# Reading the interface of a minibinder, one step at a time

The target is a bacterial carrier domain-containing protein.

Target sequence: MDIQEKIRKFLCEYFIVEQNLDNDASFLESGIVDSTGVLELVLFAEETFGIQVDDHDVIPDNFDSVNQLAAYIARKQREATSESVSIQEHAISC

Starting binder: PTLAKRLKRLLRENPGSPRVRRTINDRWGEAWMELMEARRRAEAAGLTSPEAQAAVEEVEQAMMVEGLAEIVEEVERIIEEERNN

The predicted pose of the binder on its target:
Amino acid sequence: MDIQEKIRKFLCEYFIVEQNLDNDASFLESGIVDSTGVLELVLFAEETFGIQVDDHDVIPDNFDSVNQLAAYIARKQREATSESVSIQEHAISC
Amino acid sequence: PTLAKRLKRLLRENPGSPRVRRTINDRWGEAWMELMEARRRAEAAGLTSPEAQAAVEEVEQAMMVEGLAEIVEEVERIIEEERNN
């Protein structure tokens, strides 16, 4: 299941959103996610994808649509892989 | 530790406090709308070059960190008031 599909599934389960949500639709302007819902998206992203979300990154450019959040998650996964190559190799070898 | 994680912990630790939830919802919503409006103003002003977009993003990041800090402080005050009542 790709990142967009996991995000859409979470939105359907948590926010009662239809599966055909436009991937570029603004969460806040569409009324899909209330103001505290972004905090739930932060937790979801960290738990589901194993990334660490920084306070600096909790901005609309990263968190206001399925595509924006998916791109952010993918970037954080790539950054974590680059920074943790030796640690990651150890964990994989186990 | 991130301020967003601290704020979520405070929300989770105080599930019976409608003041805490309402304060987070109202203040976070205001901060978020301010960021979206700032982004739209920058786009309307033609600030679309990579350097301009990086500068706008830096301002958005600073605004969010400041807003989170203010919300955490307010929520902590509310929790302390509720303990004393």
């Amino acid at each position: 299941m790709d990142i967009q599909e996991k995000i859409r599934k979470f939105l359907c389960e948590y926010f009662i959103v239809e599966q055909n949500l436009d991937n570029d639709a603004s969460f806040l302007e569409s009324g899909i996610v209330d103001s505290t819902g972004v905090l739930e998206l932060v937790l979801f992203a960290e738990e589901t994808f194993g990334i660490q979300v920084d306070d600096h990154d909790v901005i609309p450019d990263n968190f206001d649509s399925v595509n924006q959040l998916a791109a952010y998650i993918a970037r954080k996964q790539r950054e974590a892989t680059s920074e943790s190559v030796s640690i990651q190799e150890h964990a994989i070898s186990c | 530790p991130t301020l967003a994680k601290r704020l979520k912990r405070l929300l989770r630790e105080n599930p019976g406090s409608p003041r805490v939830r309402r304060t987070i919802n109202d203040r976070w919503g205001e901060a978020w709308m301010e960021l979206m409006e700032a982004r739209r103003r920058a786009e309307a002003a033609g600030l679309t070059s990579p350097e301009a977009q990086a500068a706008v993003e830096e301002v958005e990041q600073a605004m969010m960190v400041e807003g989170l800090a203010e919300i955490v402080e307010e929520v902590e005050r509310i929790i302390e008031e509720e303990r004393n009542n």

None of these binders was made or assayed, so every structure and outcome here is a prediction.

## Around the target's Asp55, Ser35 and Leu39

The first step put asparagine in place of the binder's Ala4 and serine in place of its Asn25. Ala4 had made a backbone hydrogen bond to the target's Asp55, while Asn25 had bonded to the target's Ser35 and rested against Thr36. The pair ranked level with the start, which remained the incumbent, the design to beat. Asn4 added a hydrogen bond to Asp55, but Ser25 let go of Ser35, so gain and loss may have cancelled.

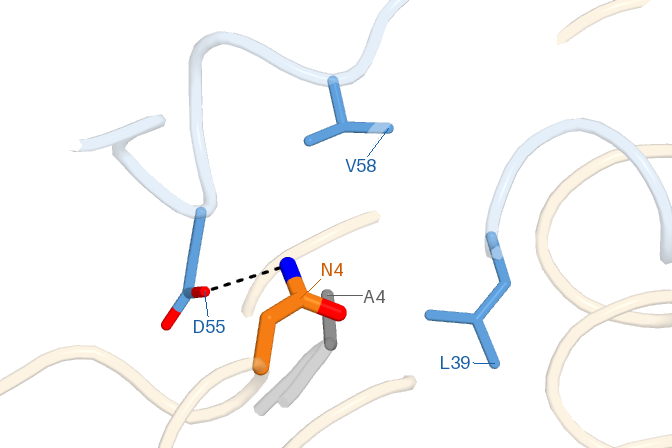
Asparagine in place of Ala4 near the target's Leu39, Asp55 and Val58, with the old side chain gray, the new one orange and target residues blue. Throughout, dashed lines are the polar contacts of just the one model drawn; only those that persist from model to model count as bonds in the text.

Next came phenylalanine in place of Thr2 and isoleucine in place of Leu35, which had touched the target's Asp55 and Pro60, respectively. The mutations were predicted to be harmless, and the incumbent stayed. Phe2 bonded to Asp55 through its backbone and Ile35 still met Pro60, suggesting that neither side chain offered much new.

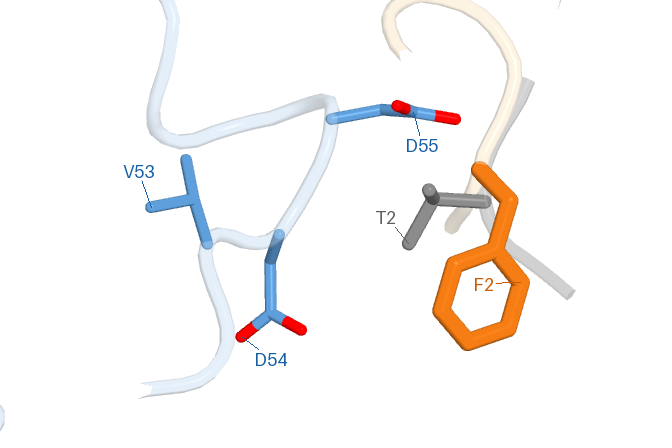
Phenylalanine in place of Thr2, with the target's Val53, Asp54 and Asp55.

The third step put leucine in place of Lys8 and alanine in place of Met64. Lys8 had formed a salt bridge with the target's Glu40 and leaned on Leu43, and Met64 had touched the target's Val58. This design was predicted to bind better and became the incumbent. Leu8 lay across the target's Leu39, Glu40 and Leu43, while Ala64 only grazed the surface. An uncharged residue may suit those leucines, or a smaller one at position 64 may ease the fit; the credit could not be divided.

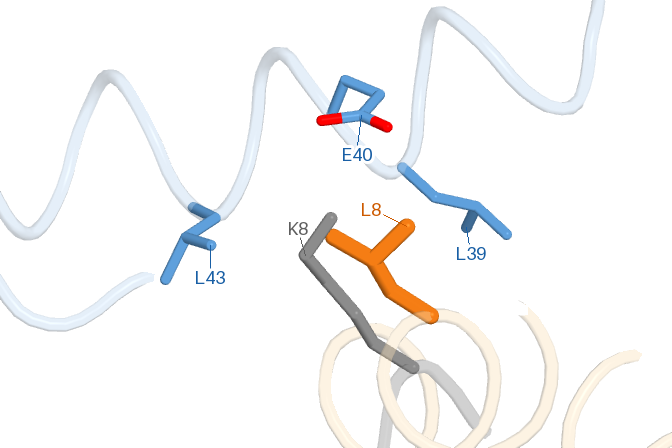
Leucine in place of Lys8, with the target's Leu39, Glu40 and Leu43.

## The target's Leu28, Phe63 and His56

Tryptophan in place of Met33, which had rested on the target's Leu28, left the ranking about unchanged and was not kept. The large ring only brushed Leu28, so its extra surface apparently went unused.

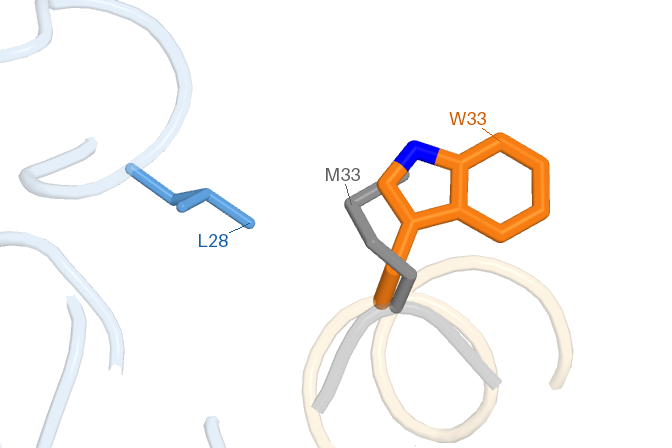
Tryptophan in place of Met33, with the target's Leu28.

The fifth step combined tyrosine in place of Ala4 with valine in place of Trp32. On the target, Ala4 had contacted Val42 and Asp55, and Trp32 had spanned Leu28, Val38, Val58, Ile59, Pro60 and Phe63. The variant ranked far lower and was dropped. Tyr4 gained contacts, including a hydrogen bond to the target's Glu46, but Val32 reached only Leu28. Uncovering that hydrophobic patch was the likeliest cause, although the tyrosine may have contributed.

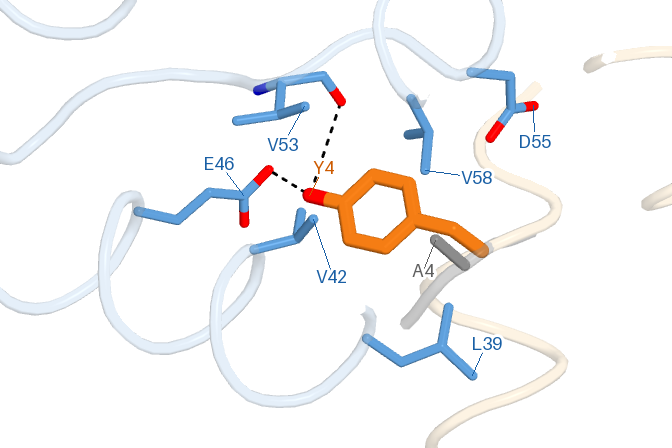
Tyrosine in place of Ala4, with target residues including Val42, Glu46, Val53 and Asp55.

Glycine in place of Met33 removed the side chain lying against the target's Leu28. It was predicted to be harmless, and the incumbent stood. Gly33 made no lasting contact with the target. With both glycine and tryptophan tolerated, this position seemed to contribute little.

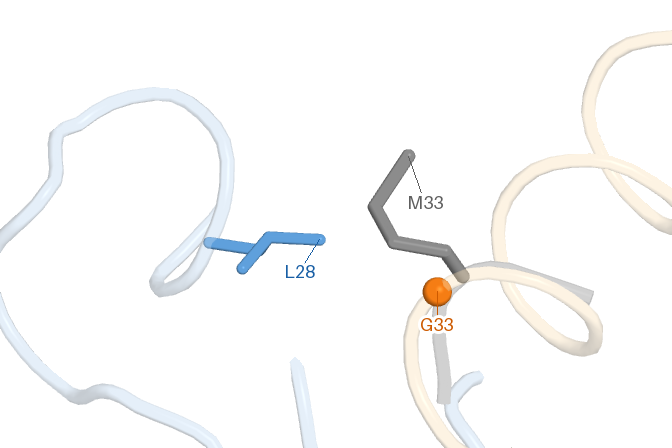
Glycine in place of Met33, with the target's Leu28.

The seventh step put histidine in place of Leu7, a neighbor of the target's Leu39, and lysine in place of Gln61, which had touched the target's His56 and hydrogen-bonded to Asp57. Predicted to bind far worse, the design was discarded. Lys61 kept His56 and formed a salt bridge with Asp57, but His7 scarcely reached Leu39, and the binder's Ala4 lost its bond to the target's Asp55. Breaking a leucine-to-leucine contact with a polar ring was a plausible cost, though neither mutation was tried alone.

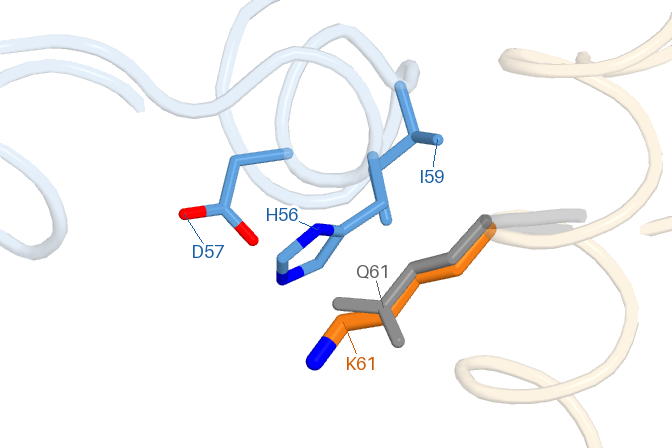
Lysine in place of Gln61, with the target's His56, Asp57 and Ile59.

## The target's Val58 to Pro60 stretch and Leu39 helix

Methionine in place of Leu35, which had sat against the target's Pro60, was expected to help and entered the incumbent. Met35 retained Pro60 and also reached the target's Ile59. Its longer, flexible chain probably covered this nonpolar surface better than branched leucine or isoleucine could.

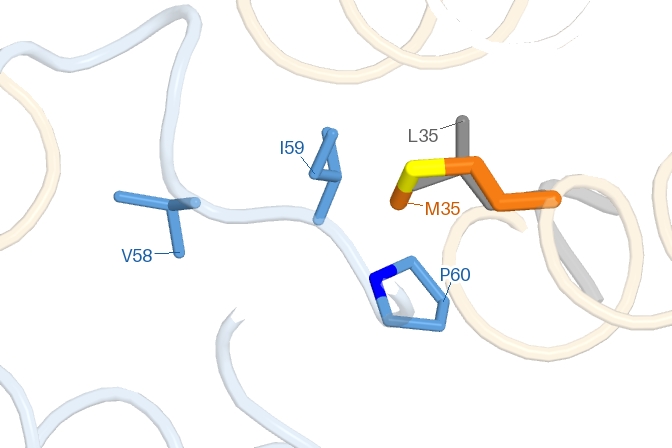
Methionine in place of Leu35, with the target's Val58, Ile59 and Pro60.

The ninth step tried isoleucine in place of Leu8, which had contacted the target's Leu39, Glu40 and Leu43. The ranking hardly moved, so leucine stayed. Ile8 met the same residues, suggesting that the exact branching mattered little here.

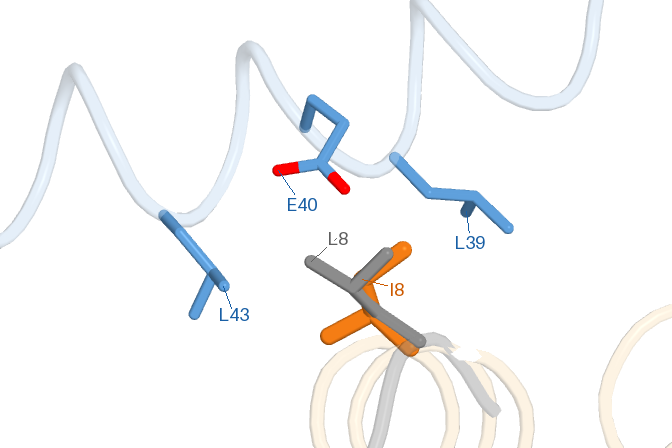
Isoleucine in place of Leu8, with the target's Leu39, Glu40 and Leu43.

Proline in place of Gly29 came with serine in place of Ala64. Gly29 had made a backbone hydrogen bond to the target's Ser35, and Ala64 had skimmed the target's Asp55, Val58 and Ile59. Together they were expected to hurt severely and were not kept. Pro29 touched Ser35 without the bond, while Ser64 bonded to the backbone of Asp55 and Val58. Proline lacks an amide hydrogen and strains helices, making it the stronger suspect, but burying serine's hydroxyl could also have been costly.

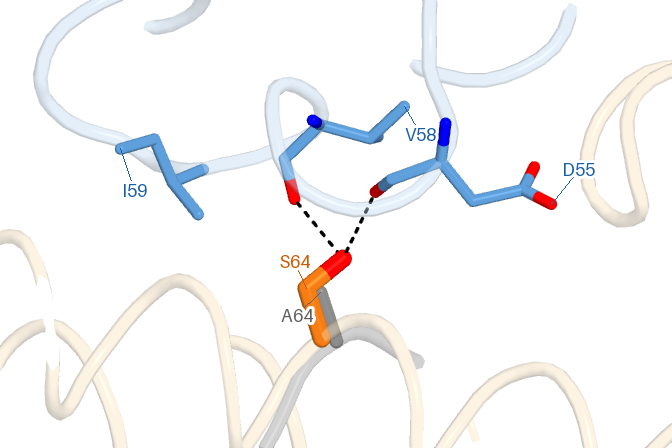
Serine in place of Ala64, with the target's Asp55, Val58 and Ile59.

The eleventh step put arginine in place of Lys5, which had lain against the target's Glu46 in a salt bridge, and phenylalanine in place of Leu68, which had touched the target's Asp55. It ranked lower and was set aside. Arg5 kept the bridge and Phe68 additionally reached the target's Leu39 and Val58, while the binder's Gly29 lost its bond to the target's Ser35. Crowding by the ring was possible, but the contacts gave no clear explanation.

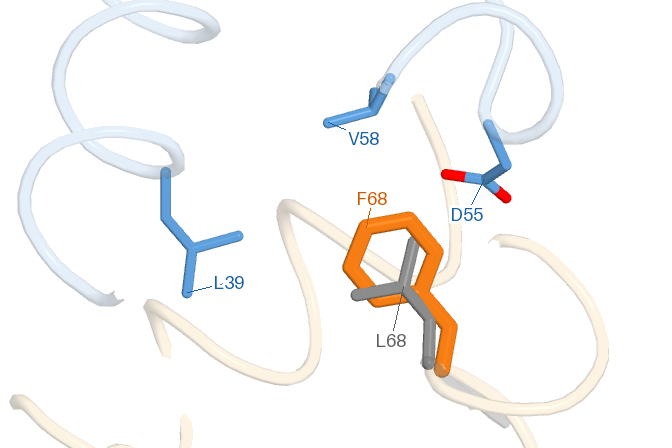
Phenylalanine in place of Leu68, with the target's Leu39, Asp55 and Val58.

## The target's Ser35 and the acidic residues

Glutamate in place of Leu3 was paired with glutamine in place of Trp28. Leu3 had touched the target's Asp55 and made a backbone bond to it. Trp28 had hydrogen-bonded to the backbone of the target's Ser35 while covering Ser35, Leu39 and Val58. The pair was predicted to be harmful and was dropped. Glu3 preserved the Asp55 contacts, but Gln28 merely touched Ser35. Losing the ring probably mattered, although an acid beside Asp55 might have added repulsion.

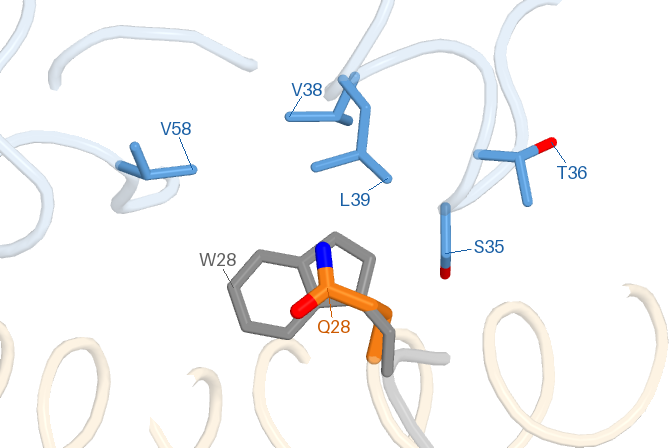
Glutamine in place of Trp28, with target residues including Ser35, Leu39 and Val58.

The thirteenth step again put glutamine in place of Trp28, now with arginine in place of Met36, which had contacted the target's Leu28, Pro60 and Asp64. This design was predicted to bind worse, leaving the incumbent standing. Arg36 traded Leu28 and Asp64 for a salt bridge with the target's Glu29, and Gln28 again met only the target's Ser35. The shared mutation pointed toward the missing tryptophan without isolating it.

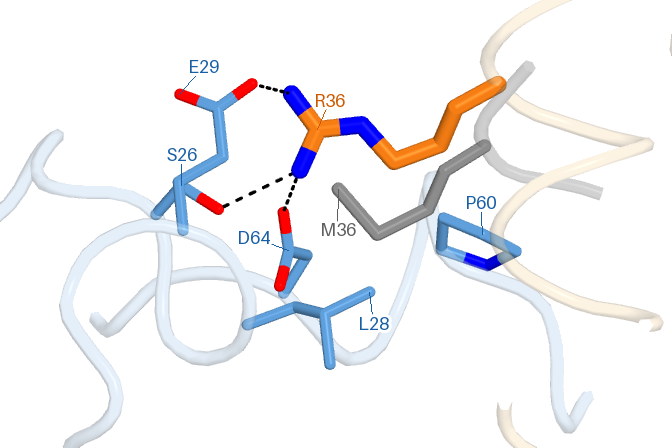
Arginine in place of Met36, with target residues including Leu28, Glu29, Pro60 and Asp64.

Then came asparagine in place of Thr2 and arginine in place of Lys5. Thr2 had lightly brushed the target's Glu46, Val53 and Asp55, and Lys5 had paired with Glu46. No appreciable change was predicted, and neither was retained. Asn2 bonded to Glu46 and the Val53 backbone, perhaps only replacing bonds to water. Arg5 preserved the salt bridge, and its tolerance here cast more suspicion on Phe68 in the eleventh step.

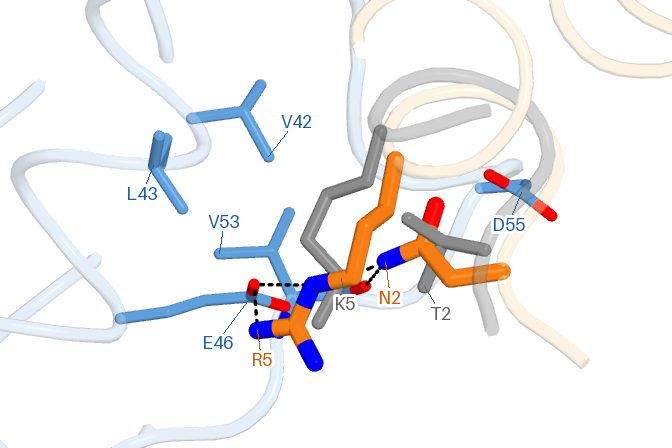
Asparagine in place of Thr2 and arginine in place of Lys5, with target residues including Glu46, Val53 and Asp55.

The fifteenth step put histidine in place of Leu3, beside the target's Asp55, and asparagine in place of Leu8, over the target's Leu39, Glu40 and Leu43. It ranked alongside the incumbent without replacing it. His3 added a hydrogen bond to Asp55, while Asn8 touched both leucines and bonded to the Leu39 backbone. Unless the mutations offset each other, position 8 did not require a hydrophobic side chain.

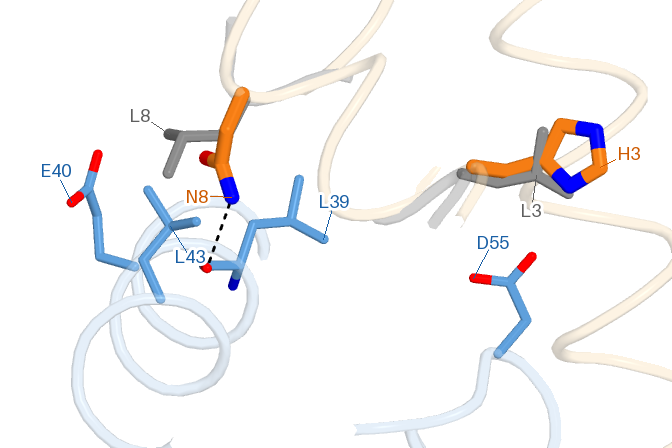
Asparagine in place of Leu8 and histidine in place of Leu3, with the target's Leu39, Glu40, Leu43 and Asp55.

Serine in place of Asn25 returned, this time with glutamine in place of Glu60. By now Asn25 only grazed the target's Ser35 and Thr36, while Glu60 touched the target's Ile59 and sat close to Asp61. The combination ranked higher and became the incumbent. Gln60 kept Ile59, and Ser25 made a backbone bond to Ser35 as the binder's Gly29 lost its own. Relief of repulsion from Asp61 seemed the likelier reason, since Ser25 had earlier belonged to a neutral pair, though in a different background.

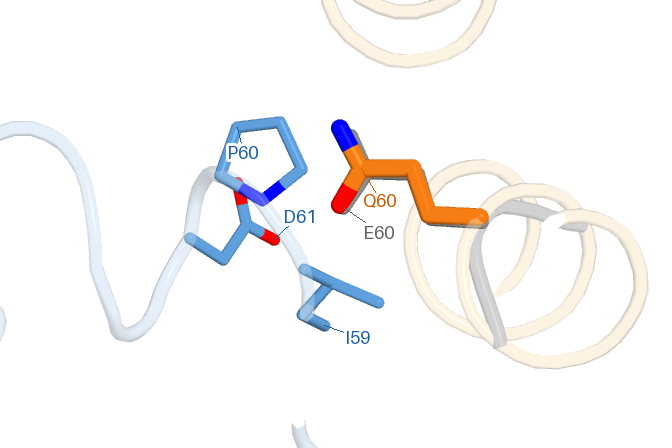
Glutamine in place of Glu60, with the target's Ile59, Pro60 and Asp61.

The seventeenth step put arginine in place of Leu3, against the target's Asp55, and asparagine in place of Glu57, another acid near the target's Asp61. The mutations were expected neither to help nor to hurt and were not carried forward. Arg3 formed a salt bridge with Asp55, and Asn57 hydrogen-bonded to Asp61. Those gains may have been offset as the binder's Gln61 and Val65 lost contact with the target's Ile59 and Asp55, respectively.

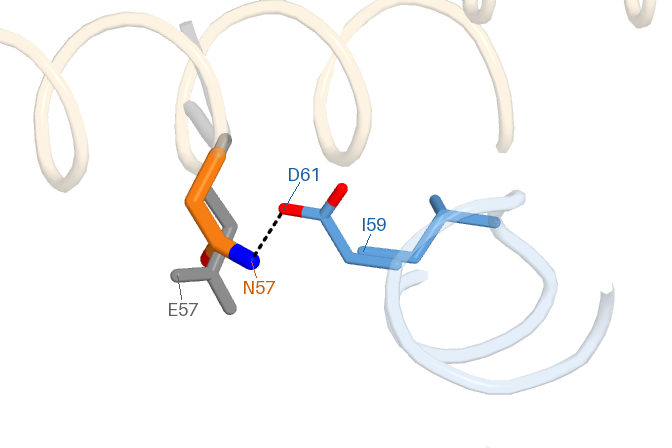
Asparagine in place of Glu57, with the target's Ile59 and Asp61.

Lysine in place of Ser25 was combined with phenylalanine in place of Trp28. Both old residues had hydrogen-bonded to the target's Ser35, and Trp28 had also covered the target's Leu39 and Val58. The variant was predicted to bind worse and was not kept. Lys25 held its backbone bond, whereas Phe28 gained the target's Val38 but lost Val58 and the Ser35 bond. Phenylalanine lacks tryptophan's reach and ring NH, a likely explanation, although the lysine could have shared the blame.

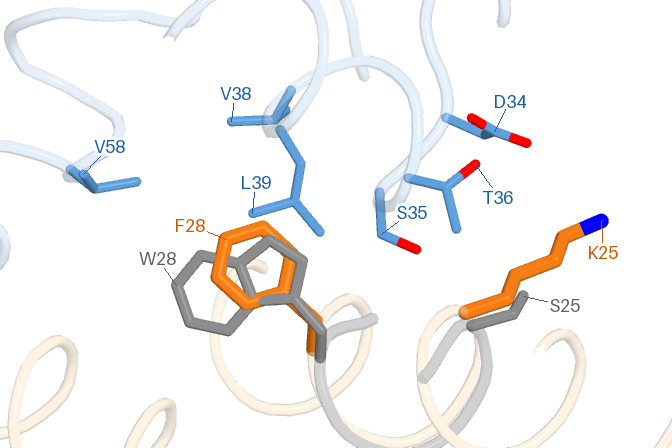
Phenylalanine in place of Trp28 and lysine in place of Ser25, with target residues including Ser35, Val38, Leu39 and Val58.

## The whole interface

The best design was the incumbent from the sixteenth step, carrying Leu8, Ser25, Met35, Gln60 and Ala64. It ranked far higher than the start, and its interface was predicted with confidence.

Final binder: PTLAKRLLRLLRENPGSPRVRRTISDRWGEAWMEMMEARRRAEAAGLTSPEAQAAVEEVQQAMAVEGLAEIVEEVERIIEEERNN

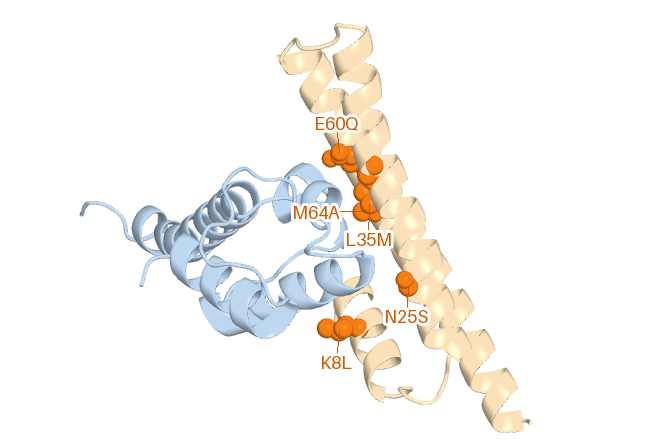
The final complex, with the target pale blue, the binder pale orange and side chains that differ from the start as orange spheres.

The predictions favored a binder built around two tryptophans. Trp32 covered the target's Val38, Val58, Ile59, Pro60 and Phe63, while Trp28 combined contact with the target's Leu39 and Val58 with a hydrogen bond to the Ser35 backbone. Every variant lacking either ranked lower, though each carried a second mutation. The clearest single gain was a flexible methionine at binder position 35, over the target's Ile59 and Pro60.

Around that core, paired mutations favored an uncharged residue at binder position 8 with alanine at 64, serine at 25 with neutral glutamine at 60, and retaining Leu7 with Gln61. The binder's Lys5, Arg12, Arg39 and Arg40 paired with target acids, but extra polar bonds from positions 2 to 4 brought no evident gain, and position 33 accepted very different sizes.

The predictions argued against shrinking either tryptophan and, less certainly, against proline at binder position 29, a polar ring at 7 or a bulky aromatic at 68. They favored keeping the target's hydrophobic surface covered, since new hydrogen bonds and salt bridges did not rescue designs that gave up the central nonpolar contacts.